# Side-chain edits in an antibody Fv against a DUF1659 domain-containing protein

The site on this DUF1659 domain-containing protein from Eubacteriales posed a mixed chemical problem. A binder had to cover a largely nonpolar helix face while accommodating the charges and exposed backbone of the adjoining loop. All structures and outcomes here came from computation, so they are plausible predictions that no measurement has confirmed.

Target sequence: MAVVSTPVSSALSIKFKAGIDSKGKDIIKSKKFSNVKVTAAPDKLLEIGTALGSLLKNEFVSVERTDDSVLVNE

Starting Fv: VH: QVQLVQSGAEVKKPGASVKVSCKAFGYNFKTHLIHWVRQAPGQGLEWVGWILALFGKKNYAQKFQGRVTMTRDTSISTAYMELSRLRSDDTAVYYCARRNNYTNGLDIWGQGTMVTVSS VL: DIQMTQSPSSVSASVGDRVTIACRASESIDNDLNWYQQRPGKAPQLLIYAASRLHSGVPSRFSGSGSGTDFTLTINSLQPEDFATYYCQQGDPNSVTFGGGTKLEIK

The two are predicted to dock like this:
């Protein structure tokens, strides 16, 4: 029995600086966009996430992708 | 290498329209705002609006609502600003400028396009 | 709409002088304040972003300070090439505004 990892959902997160905490460390927050196609290419996600980040007044940090998969026997 | 190159000077009569182009080089045009800023002779900078190339999302200064249209063609990395129903106080240099995503400043400016509106 | 008020509207100074230019926002903009230099006949150039950070290639004689509503641009040891007009700008993409400008003339 071979176990396979089957993608079922993906999400895009934009990270940005949202101030400084009491210890002087940057506060990083994110904005999450669900319902991203599991087949979406990383370069297209980076492009989309970067463009969405340009609409924020905050300093842009990064674009991140989260993928969920199920483990099944095949 | 990163630069914005604008179309040439225009002379128009009152009531006409003008369309200024701004071609981007050396960066990903789709992921940045292009701002349009004008400067009447001897005057300060006045924000007209911006366009985000990937989505075509626009934001216009209220003064220009109904008279300005911003568009782009991502296949040639070019933004456009069209101003209609021109009047003499629209005489100005029109700049395009890129907003840097990491600094949020307008870090690259076009050379400017002089638009003269005279009868 | 956030109003950006610059003062003075013009200043005359000599080479080597220290010049300070003020910018006031009608409401708090935290540190979202940019400064631009425009030399005669040229497009503006980014000088300072985030109120106090020098843009790449800007000489260290330029500095910015402030947060909230009150901001300053300081030029230490004024040079002939600093003859220009200076603009502040609040850069929130929802409400972009420039200050009225400060013209710096060399005596």
């Amino acid at each position: 029995m071979a176990v396979v990892s089957t993608p079922v959902s993906s999400a895009l997160s934009i990270k940005f600086k949202a101030g400084i905490d009491s210890k002087g460390k940057d506060i990083i927050k994110s904005k999450k966009f669900s319902n991203v196609k599991v087949t979406a290419a990383p370069d297209k996600l980076l492009e989309i996430g970067t463009a969405l980040g340009s609409l924020l007044k905050n300093e842009f940090v990064s674009v991140e992708r989260t993928d969920d998969s199920v483990l099944v026997n095949e | 290498q990163v630069q914005l190159v604008q179309s040439g000077a225009e002379v128009k009569k009152p009531g006409a329209s003008v369309k200024v182009s701004c071609k981007a080089f050396g960066y990903n045009f789709k992921t940045h705002l292009i701002h349009w800023v004008r400067q009447a002779p001897g005057q300060g900078l006045e924000w007209v609006g911006w366009i985000l190339a990937l989505f075509g999302k626009k934001n216009y200064a209220q003064k220009f609502q109904g008279r300005v249209t911003m568009t782009r063609d991502t296949s040639i990395s070019t933004a456009y600003m069209e101003l209609s129903r021109l009047r003499s106080d629209d005489t100005a240099v029109y700049y395009c400028a890129r907003r840097n995503n990491y600094t949020n400043g307008l870090d690259i400016w076009g050379q400017g396009t002089m638009v003269t509106v005279s009868s | 709409d956030i109003q950006m008020t610059q003062s003075p509207s013009s200043v005359s100074a000599s080479v080597g002088d220290r010049v300070t230019i003020a910018c006031r926002a009608s409401e708090s903009i935290d540190n979202d304040l940019n400064w631009y230099q425009q030399r005669p006949g040229k497009a503006p150039q980014l000088l300072i972003y985030a109120a106090s950070r020098l843009h790449s290639g800007v000489p260290s004689r330029f500095s910015g300070s402030g947060s909230g509503t009150d901001f300053t641009l300081t030029i230490n040891s004024l040079q002939p090439e600093d003859f220009a007009t200076y603009y502040c700008q609040q850069g929130d993409p929802n409400s972009v505004t420039f200050g009225g400008g400060t013209k710096l003339e060399i005596k």

Residues are numbered sequentially along each chain, with binder residues marked VH or VL. Initially, VH Trp50, Leu52, Leu54, Phe55 and Lys57 in CDR-H2 covered the target helix between Glu47 and Leu55. VH Asn28, Lys30 and Thr31 met target Glu47, while CDR-H3 and CDR-L3 reached the target loop from Leu56 to Phe60. Each step was made on, and compared with, the best design so far.

## Step 1: VH Asn104Thr

VH Asn104Thr, in CDR-H3, greatly increased predicted affinity and was kept. Asparagine had hydrogen-bonded to the backbone of target Lys57, whereas threonine rested against target Glu59. VH Arg99 took over the backbone bond, VL Asp30 gained a salt bridge to target Lys57, and VH Thr31 reached target Ala51. The β-branched side chain may have helped the surrounding loops settle.

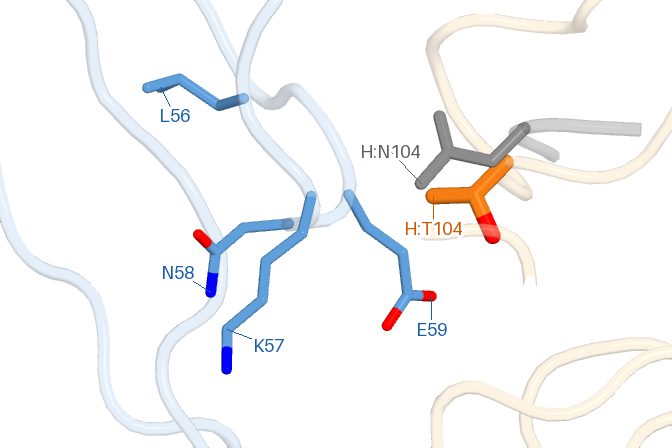
VH Asn104Thr, with the old side chain gray, the new one orange and target Leu56 to Glu59 blue. Only one of the repeated predictions is pictured each time, with dashes for its possible hydrogen bonds; only those that persist from model to model count as bonds in the text.

## Step 2: VH Ala53Pro and Thr104Asn

Combining VH Ala53Pro with the reversion VH Thr104Asn was predicted to be very harmful. Neither residue at VH 53 made a steady target contact. Asparagine regained its bond to target Lys57 and still touched target Glu59, but VH Arg99 lost its bond to that lysine, and VL Arg53 its salt bridge to target Asp26. The reversion probably contributed, leaving proline's share unknown.

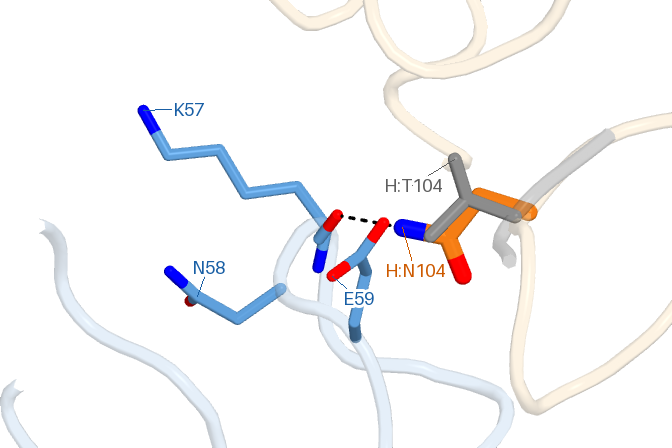
VH Thr104Asn beside target Lys57, Asn58 and Glu59.

## Step 3: VH Thr31Gln and Leu33Val

With VH Thr31Gln and Leu33Val in CDR-H1, predicted affinity decreased sharply. Threonine had fitted against target Glu47, Thr50 and Ala51, while leucine had grazed target Ser54 and Leu55. The variant could not be placed reliably, so crowding by the longer glutamine remained a conjecture.

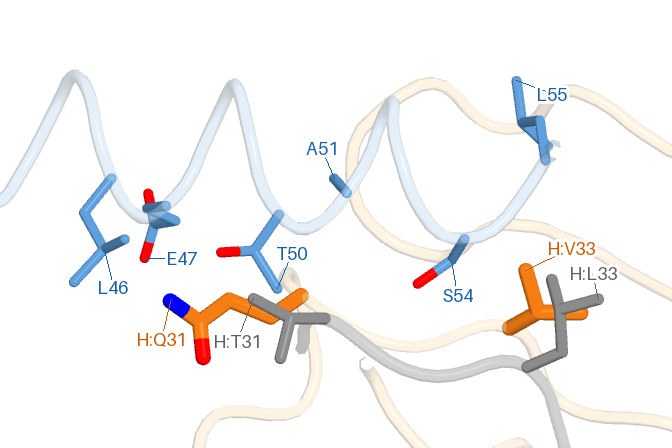
VH Thr31Gln and Leu33Val with target Glu47, Thr50, Ala51, Ser54 and Leu55.

## Step 4: VL Tyr49Asn and Ala50Asp

VL Tyr49Asn in the framework and VL Ala50Asp in CDR-L2 were together predicted to be very harmful. Both original residues had lightly touched target Glu59. No dependable pose emerged, although a new carboxylate near that glutamate, or loss of the aromatic ring, could have been responsible.

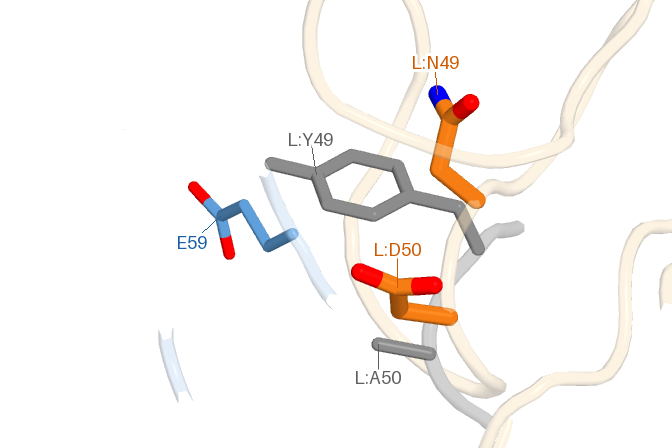
VL Tyr49Asn and Ala50Asp near target Glu59.

## Step 5: VH Thr104Ile

VH Thr104Ile was predicted to be harmless but offered no gain, so threonine stayed. Both residues lay against target Glu59, suggesting that their shared branched shape mattered more than the hydroxyl group.

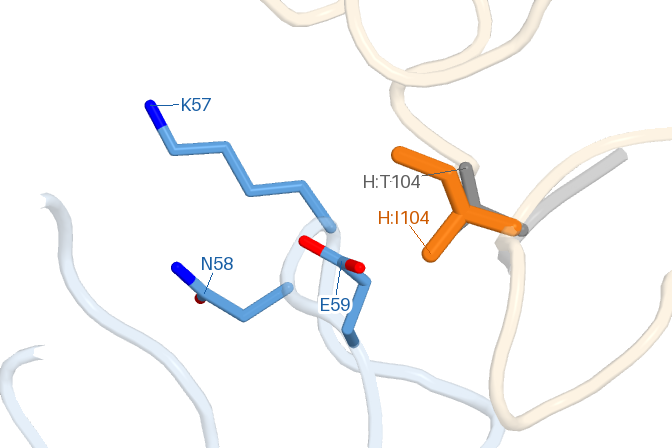
VH Thr104Ile beside target Lys57, Asn58 and Glu59.

## Step 6: VH Lys57Leu and Thr104Asn

Pairing VH Lys57Leu with VH Thr104Asn greatly decreased predicted affinity. The lysine had leaned on target Leu55 and the threonine on target Glu59, but the new arrangement was too uncertain to interpret. Asparagine at VH 104 was again a likely liability, and the leucine's effect could not be separated from it.

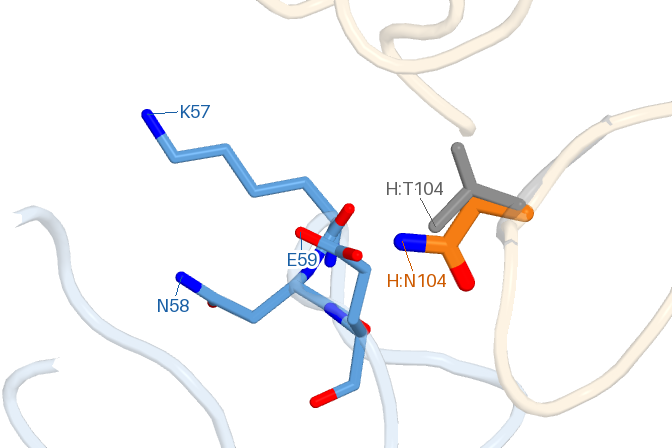
VH Thr104Asn, laid onto the earlier design's pose, with target Lys57, Asn58 and Glu59.

## Step 7: VH Tyr102Ser and Thr104Ile

The CDR-H3 pair VH Tyr102Ser and Thr104Ile was predicted to be harmful. Isoleucine preserved the contact with target Glu59, but serine only brushed target Glu59 and Phe60, where tyrosine had packed against the phenyl ring. Since isoleucine alone had been tolerated, the cost seemed to lie in the serine or in the combination.

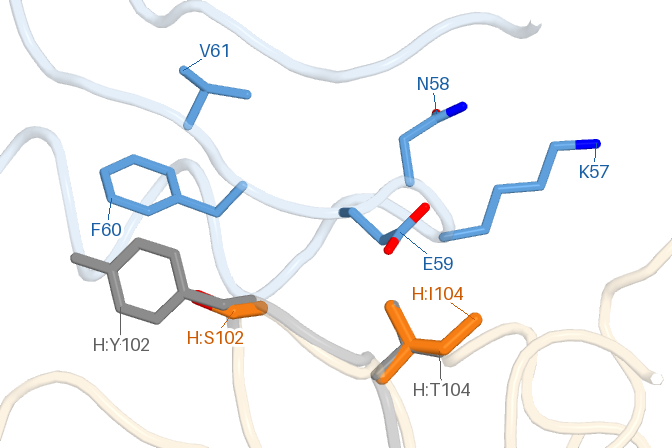
VH Tyr102Ser and Thr104Ile along target Lys57 to Val61.

## Step 8: VH Lys30Arg and VL Gly91Gln

VH Lys30Arg with VL Gly91Gln increased predicted affinity, and both were carried forward. Arginine, like lysine, formed a salt bridge with target Glu47 near the positive target Lys44. In CDR-L3, where glycine had made no steady contact, glutamine hydrogen-bonded to the backbone of target Lys57, replacing VH Arg99 there. That bond was a plausible source of the gain, but neither edit was tested alone.

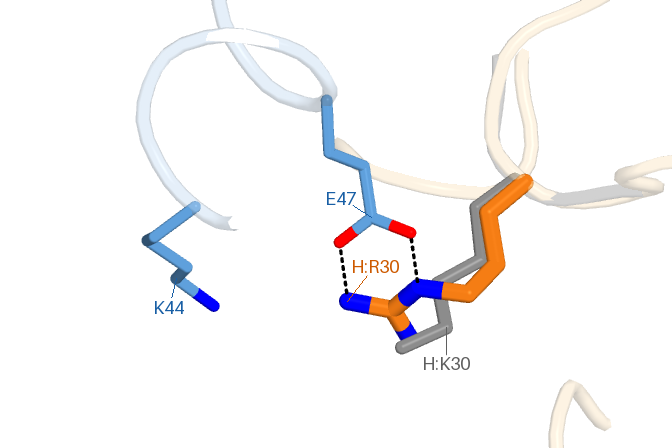
VH Lys30Arg with target Lys44 and Glu47.

## Step 9: VH Tyr102Ser

On its own, VH Tyr102Ser left predicted affinity about unchanged and was not adopted. Packing against target Phe60 again dwindled to a light touch, so the tyrosine ring appeared dispensable here. The loss in step 7 may have depended on the accompanying isoleucine or the earlier background.

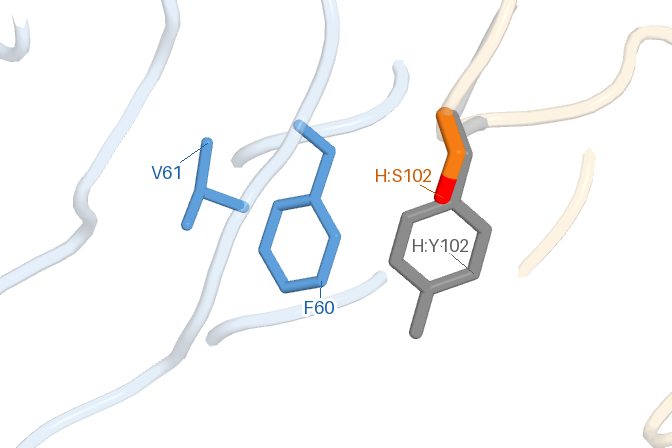
VH Tyr102Ser beside target Phe60 and Val61.

## Step 10: VL Pro93Leu

VL Pro93Leu, in CDR-L3, was predicted to be harmful. Proline had sat against target Leu56 and Lys57, whereas leucine met target Leu55. Target Lys57 regained its bond to VH Arg99 but lost contact with VL Asp30 and Asp92. Proline's rigid ring probably helped shape CDR-L3 around the target loop.

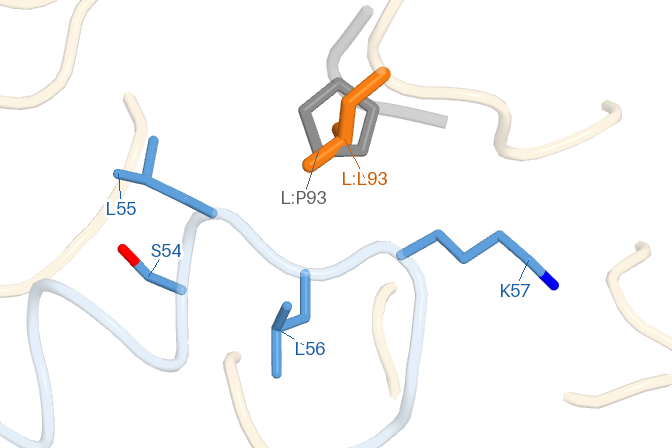
VL Pro93Leu with target Ser54 to Lys57.

## Step 11: VL Arg53Lys

The CDR-L2 edit VL Arg53Lys made little difference to predicted affinity, and arginine was retained. Lysine remained near the like-charged target Lys17 and kept the salt bridge to target Glu59, but lost the one to target Asp26. That second bridge apparently added little.

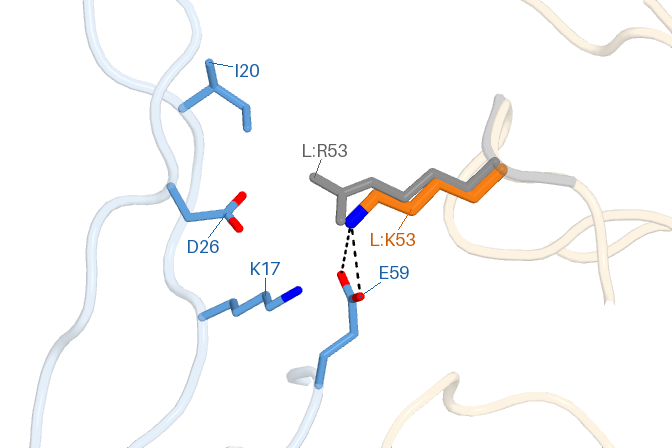
VL Arg53Lys among target Lys17, Ile20, Asp26 and Glu59.

## Step 12: VH Lys57Ile and VL Pro93Arg

After VH Lys57Ile and VL Pro93Arg, predicted affinity decreased. Isoleucine scarcely reached target Leu55, which the longer lysine had covered, and arginine kept none of proline's contacts with target Leu56 and Lys57. A new salt bridge from VL Asp92 to target Lys57 apparently failed to offset the lost packing.

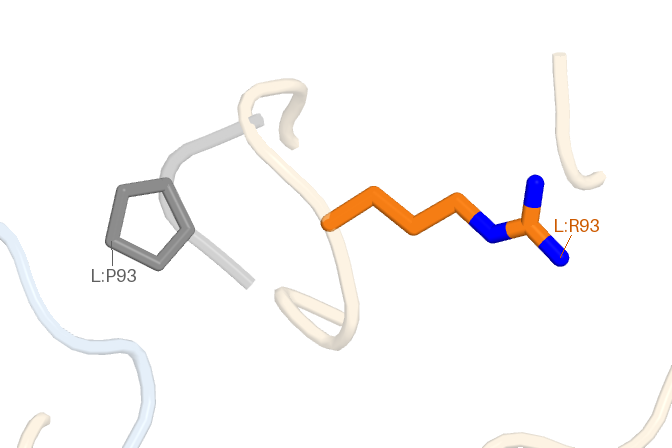
VL Pro93Arg, with the old binder laid onto the new pose and no target residue close enough to draw.

## Step 13: VL Asp32Asn

VL Asp32Asn, in CDR-L1, was predicted to be harmless, though it was not taken forward. The neutral amide lost the salt bridge to target Lys57 but still lay against it, suggesting that this position did not need a negative charge.

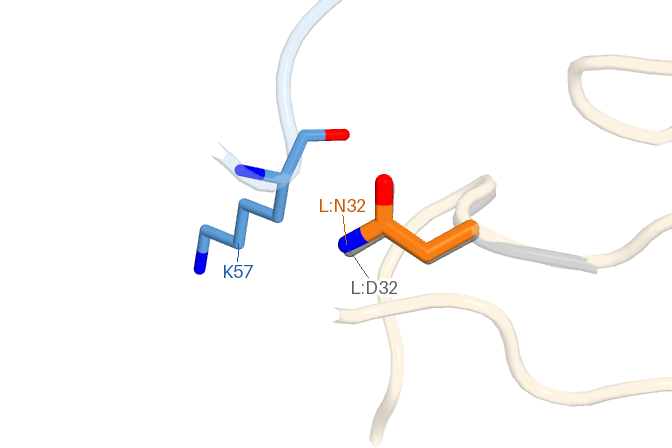
VL Asp32Asn beside target Lys57.

## Step 14: VH Phe55Met and Tyr102Ile

VH Phe55Met with VH Tyr102Ile produced a large decrease in predicted affinity. Methionine kept phenylalanine's contact with target Leu52 but not Ala51, and isoleucine only skimmed target Glu59 and Phe60. VH Asn101 also parted from target Phe60, and VL Arg53 from target Asp26. Because serine had been tolerated at VH 102, thinner coverage of the helix was a reasonable suspect, although isoleucine may have disturbed CDR-H3.

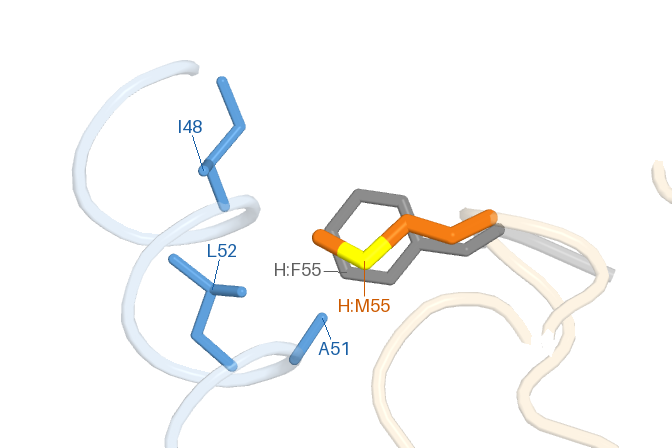
VH Phe55Met with target Ile48, Ala51 and Leu52.

## Step 15: VL Pro93Ile

VL Pro93Ile decreased predicted affinity. Like leucine, isoleucine traded target Leu56 and Lys57 for Leu55, and target Lys57 again gained VH Arg99 while losing VL Asp30 and Asp92. The repeated pattern suggested that nonpolar bulk could not replace proline's geometry.

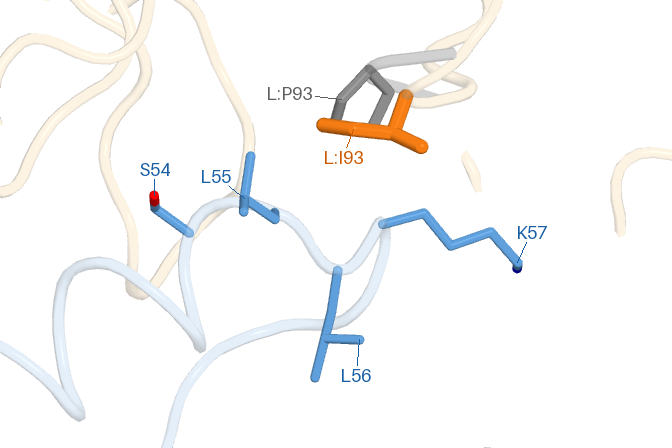
VL Pro93Ile with target Ser54 to Lys57.

## Step 16: VH Thr31Ser and Leu54Lys

Together, VH Thr31Ser and Leu54Lys were predicted to be very harmful. Threonine had contacted target Glu47, Thr50 and Ala51, and leucine target Glu47, Ile48 and Ala51. The variant had no trustworthy pose, but removing a methyl group and adding a charge could each have weakened the nonpolar fit.

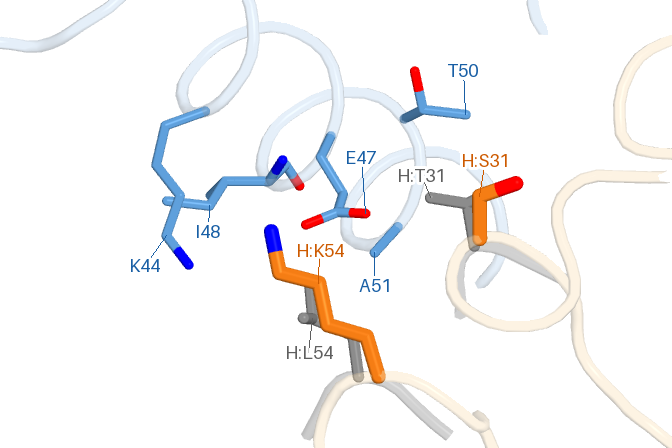
VH Thr31Ser and Leu54Lys, laid onto the earlier design's pose, with target Lys44, Glu47, Ile48, Thr50 and Ala51.

## Step 17: VH Leu54Arg and Tyr102Gly

With VH Leu54Arg and Tyr102Gly, predicted affinity decreased steeply. Arginine formed a salt bridge to target Glu47 but left Ile48, while glycine hardly touched target Phe60. VH Asn28 lost its bond to target Glu47, and VH Thr31 its contact with target Ala51. Charge at VH 54 again looked unsuitable, though glycine may also have loosened CDR-H3.

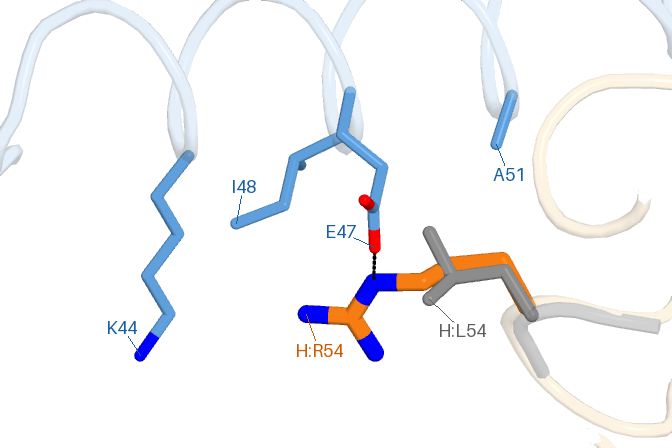
VH Leu54Arg with target Lys44, Glu47, Ile48 and Ala51.

## Step 18: VH His32Gln and VL Asp32His

VH His32Gln and VL Asp32His were jointly predicted to be helpful and were kept. VL His32 exchanged aspartate's salt bridge with target Lys57 for a hydrogen bond to its backbone, and packed against it and target Asn58. VL Asp30 lost its bridge too. VH Gln32 merely grazed target Thr50 and Ser54, where histidine had made no steady contact, but VH Thr31 and Leu33 newly engaged target Ser54, and VH Asn101 bonded to the backbone of target Thr50. Either edit could have promoted this closer fit.

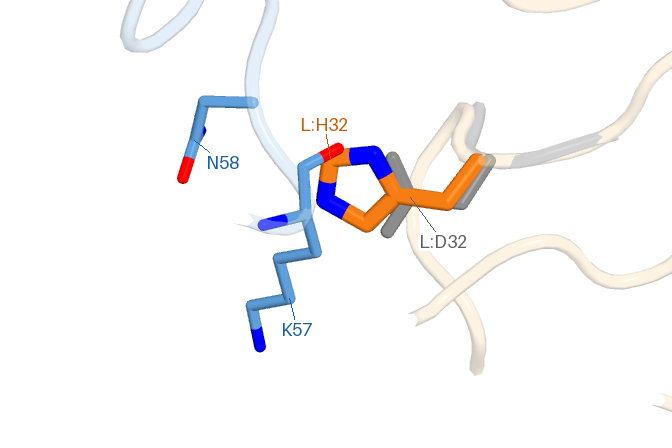
VL Asp32His beside target Lys57 and Asn58.

## What this target wants from a binder

The best design overall carried VH Lys30Arg, His32Gln and Asn104Thr with VL Asp32His and Gly91Gln. Its predicted affinity was far above that of the start, and its interface was modelled with confidence.

Final Fv: VH: QVQLVQSGAEVKKPGASVKVSCKAFGYNFRTQLIHWVRQAPGQGLEWVGWILALFGKKNYAQKFQGRVTMTRDTSISTAYMELSRLRSDDTAVYYCARRNNYTTGLDIWGQGTMVTVSS VL: DIQMTQSPSSVSASVGDRVTIACRASESIDNHLNWYQQRPGKAPQLLIYAASRLHSGVPSRFSGSGSGTDFTLTINSLQPEDFATYYCQQQDPNSVTFGGGTKLEIK

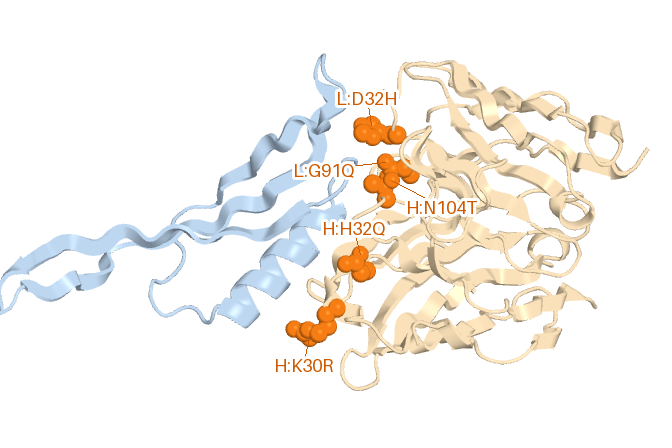
The final complex, with the target pale blue, the binder pale orange and side chains that differ from the start as orange spheres.

Along the target helix, the predictions favored a nonpolar cover from VH Trp50, Leu52, Leu54 and Phe55, a compact VH Thr31, and a positive residue at VH 30 facing target Glu47. At the target loop, they favored a β-branched residue at VH 104, proline at VL 93, and side chains that hydrogen-bond to exposed backbone, as VH Arg99, VL Gln91 and VL His32 did. The ring of VH Tyr102 and the salt bridges from VL 32 to target Lys57 and from VL 53 to target Asp26 each appeared dispensable.

The predictions disfavored asparagine at VH 104 and replacement of VL Pro93. On the weaker evidence of paired edits, they also argued against a positive charge at VH 54, an acid at VL 50 near target Glu59, and changes to VH Thr31 or Phe55.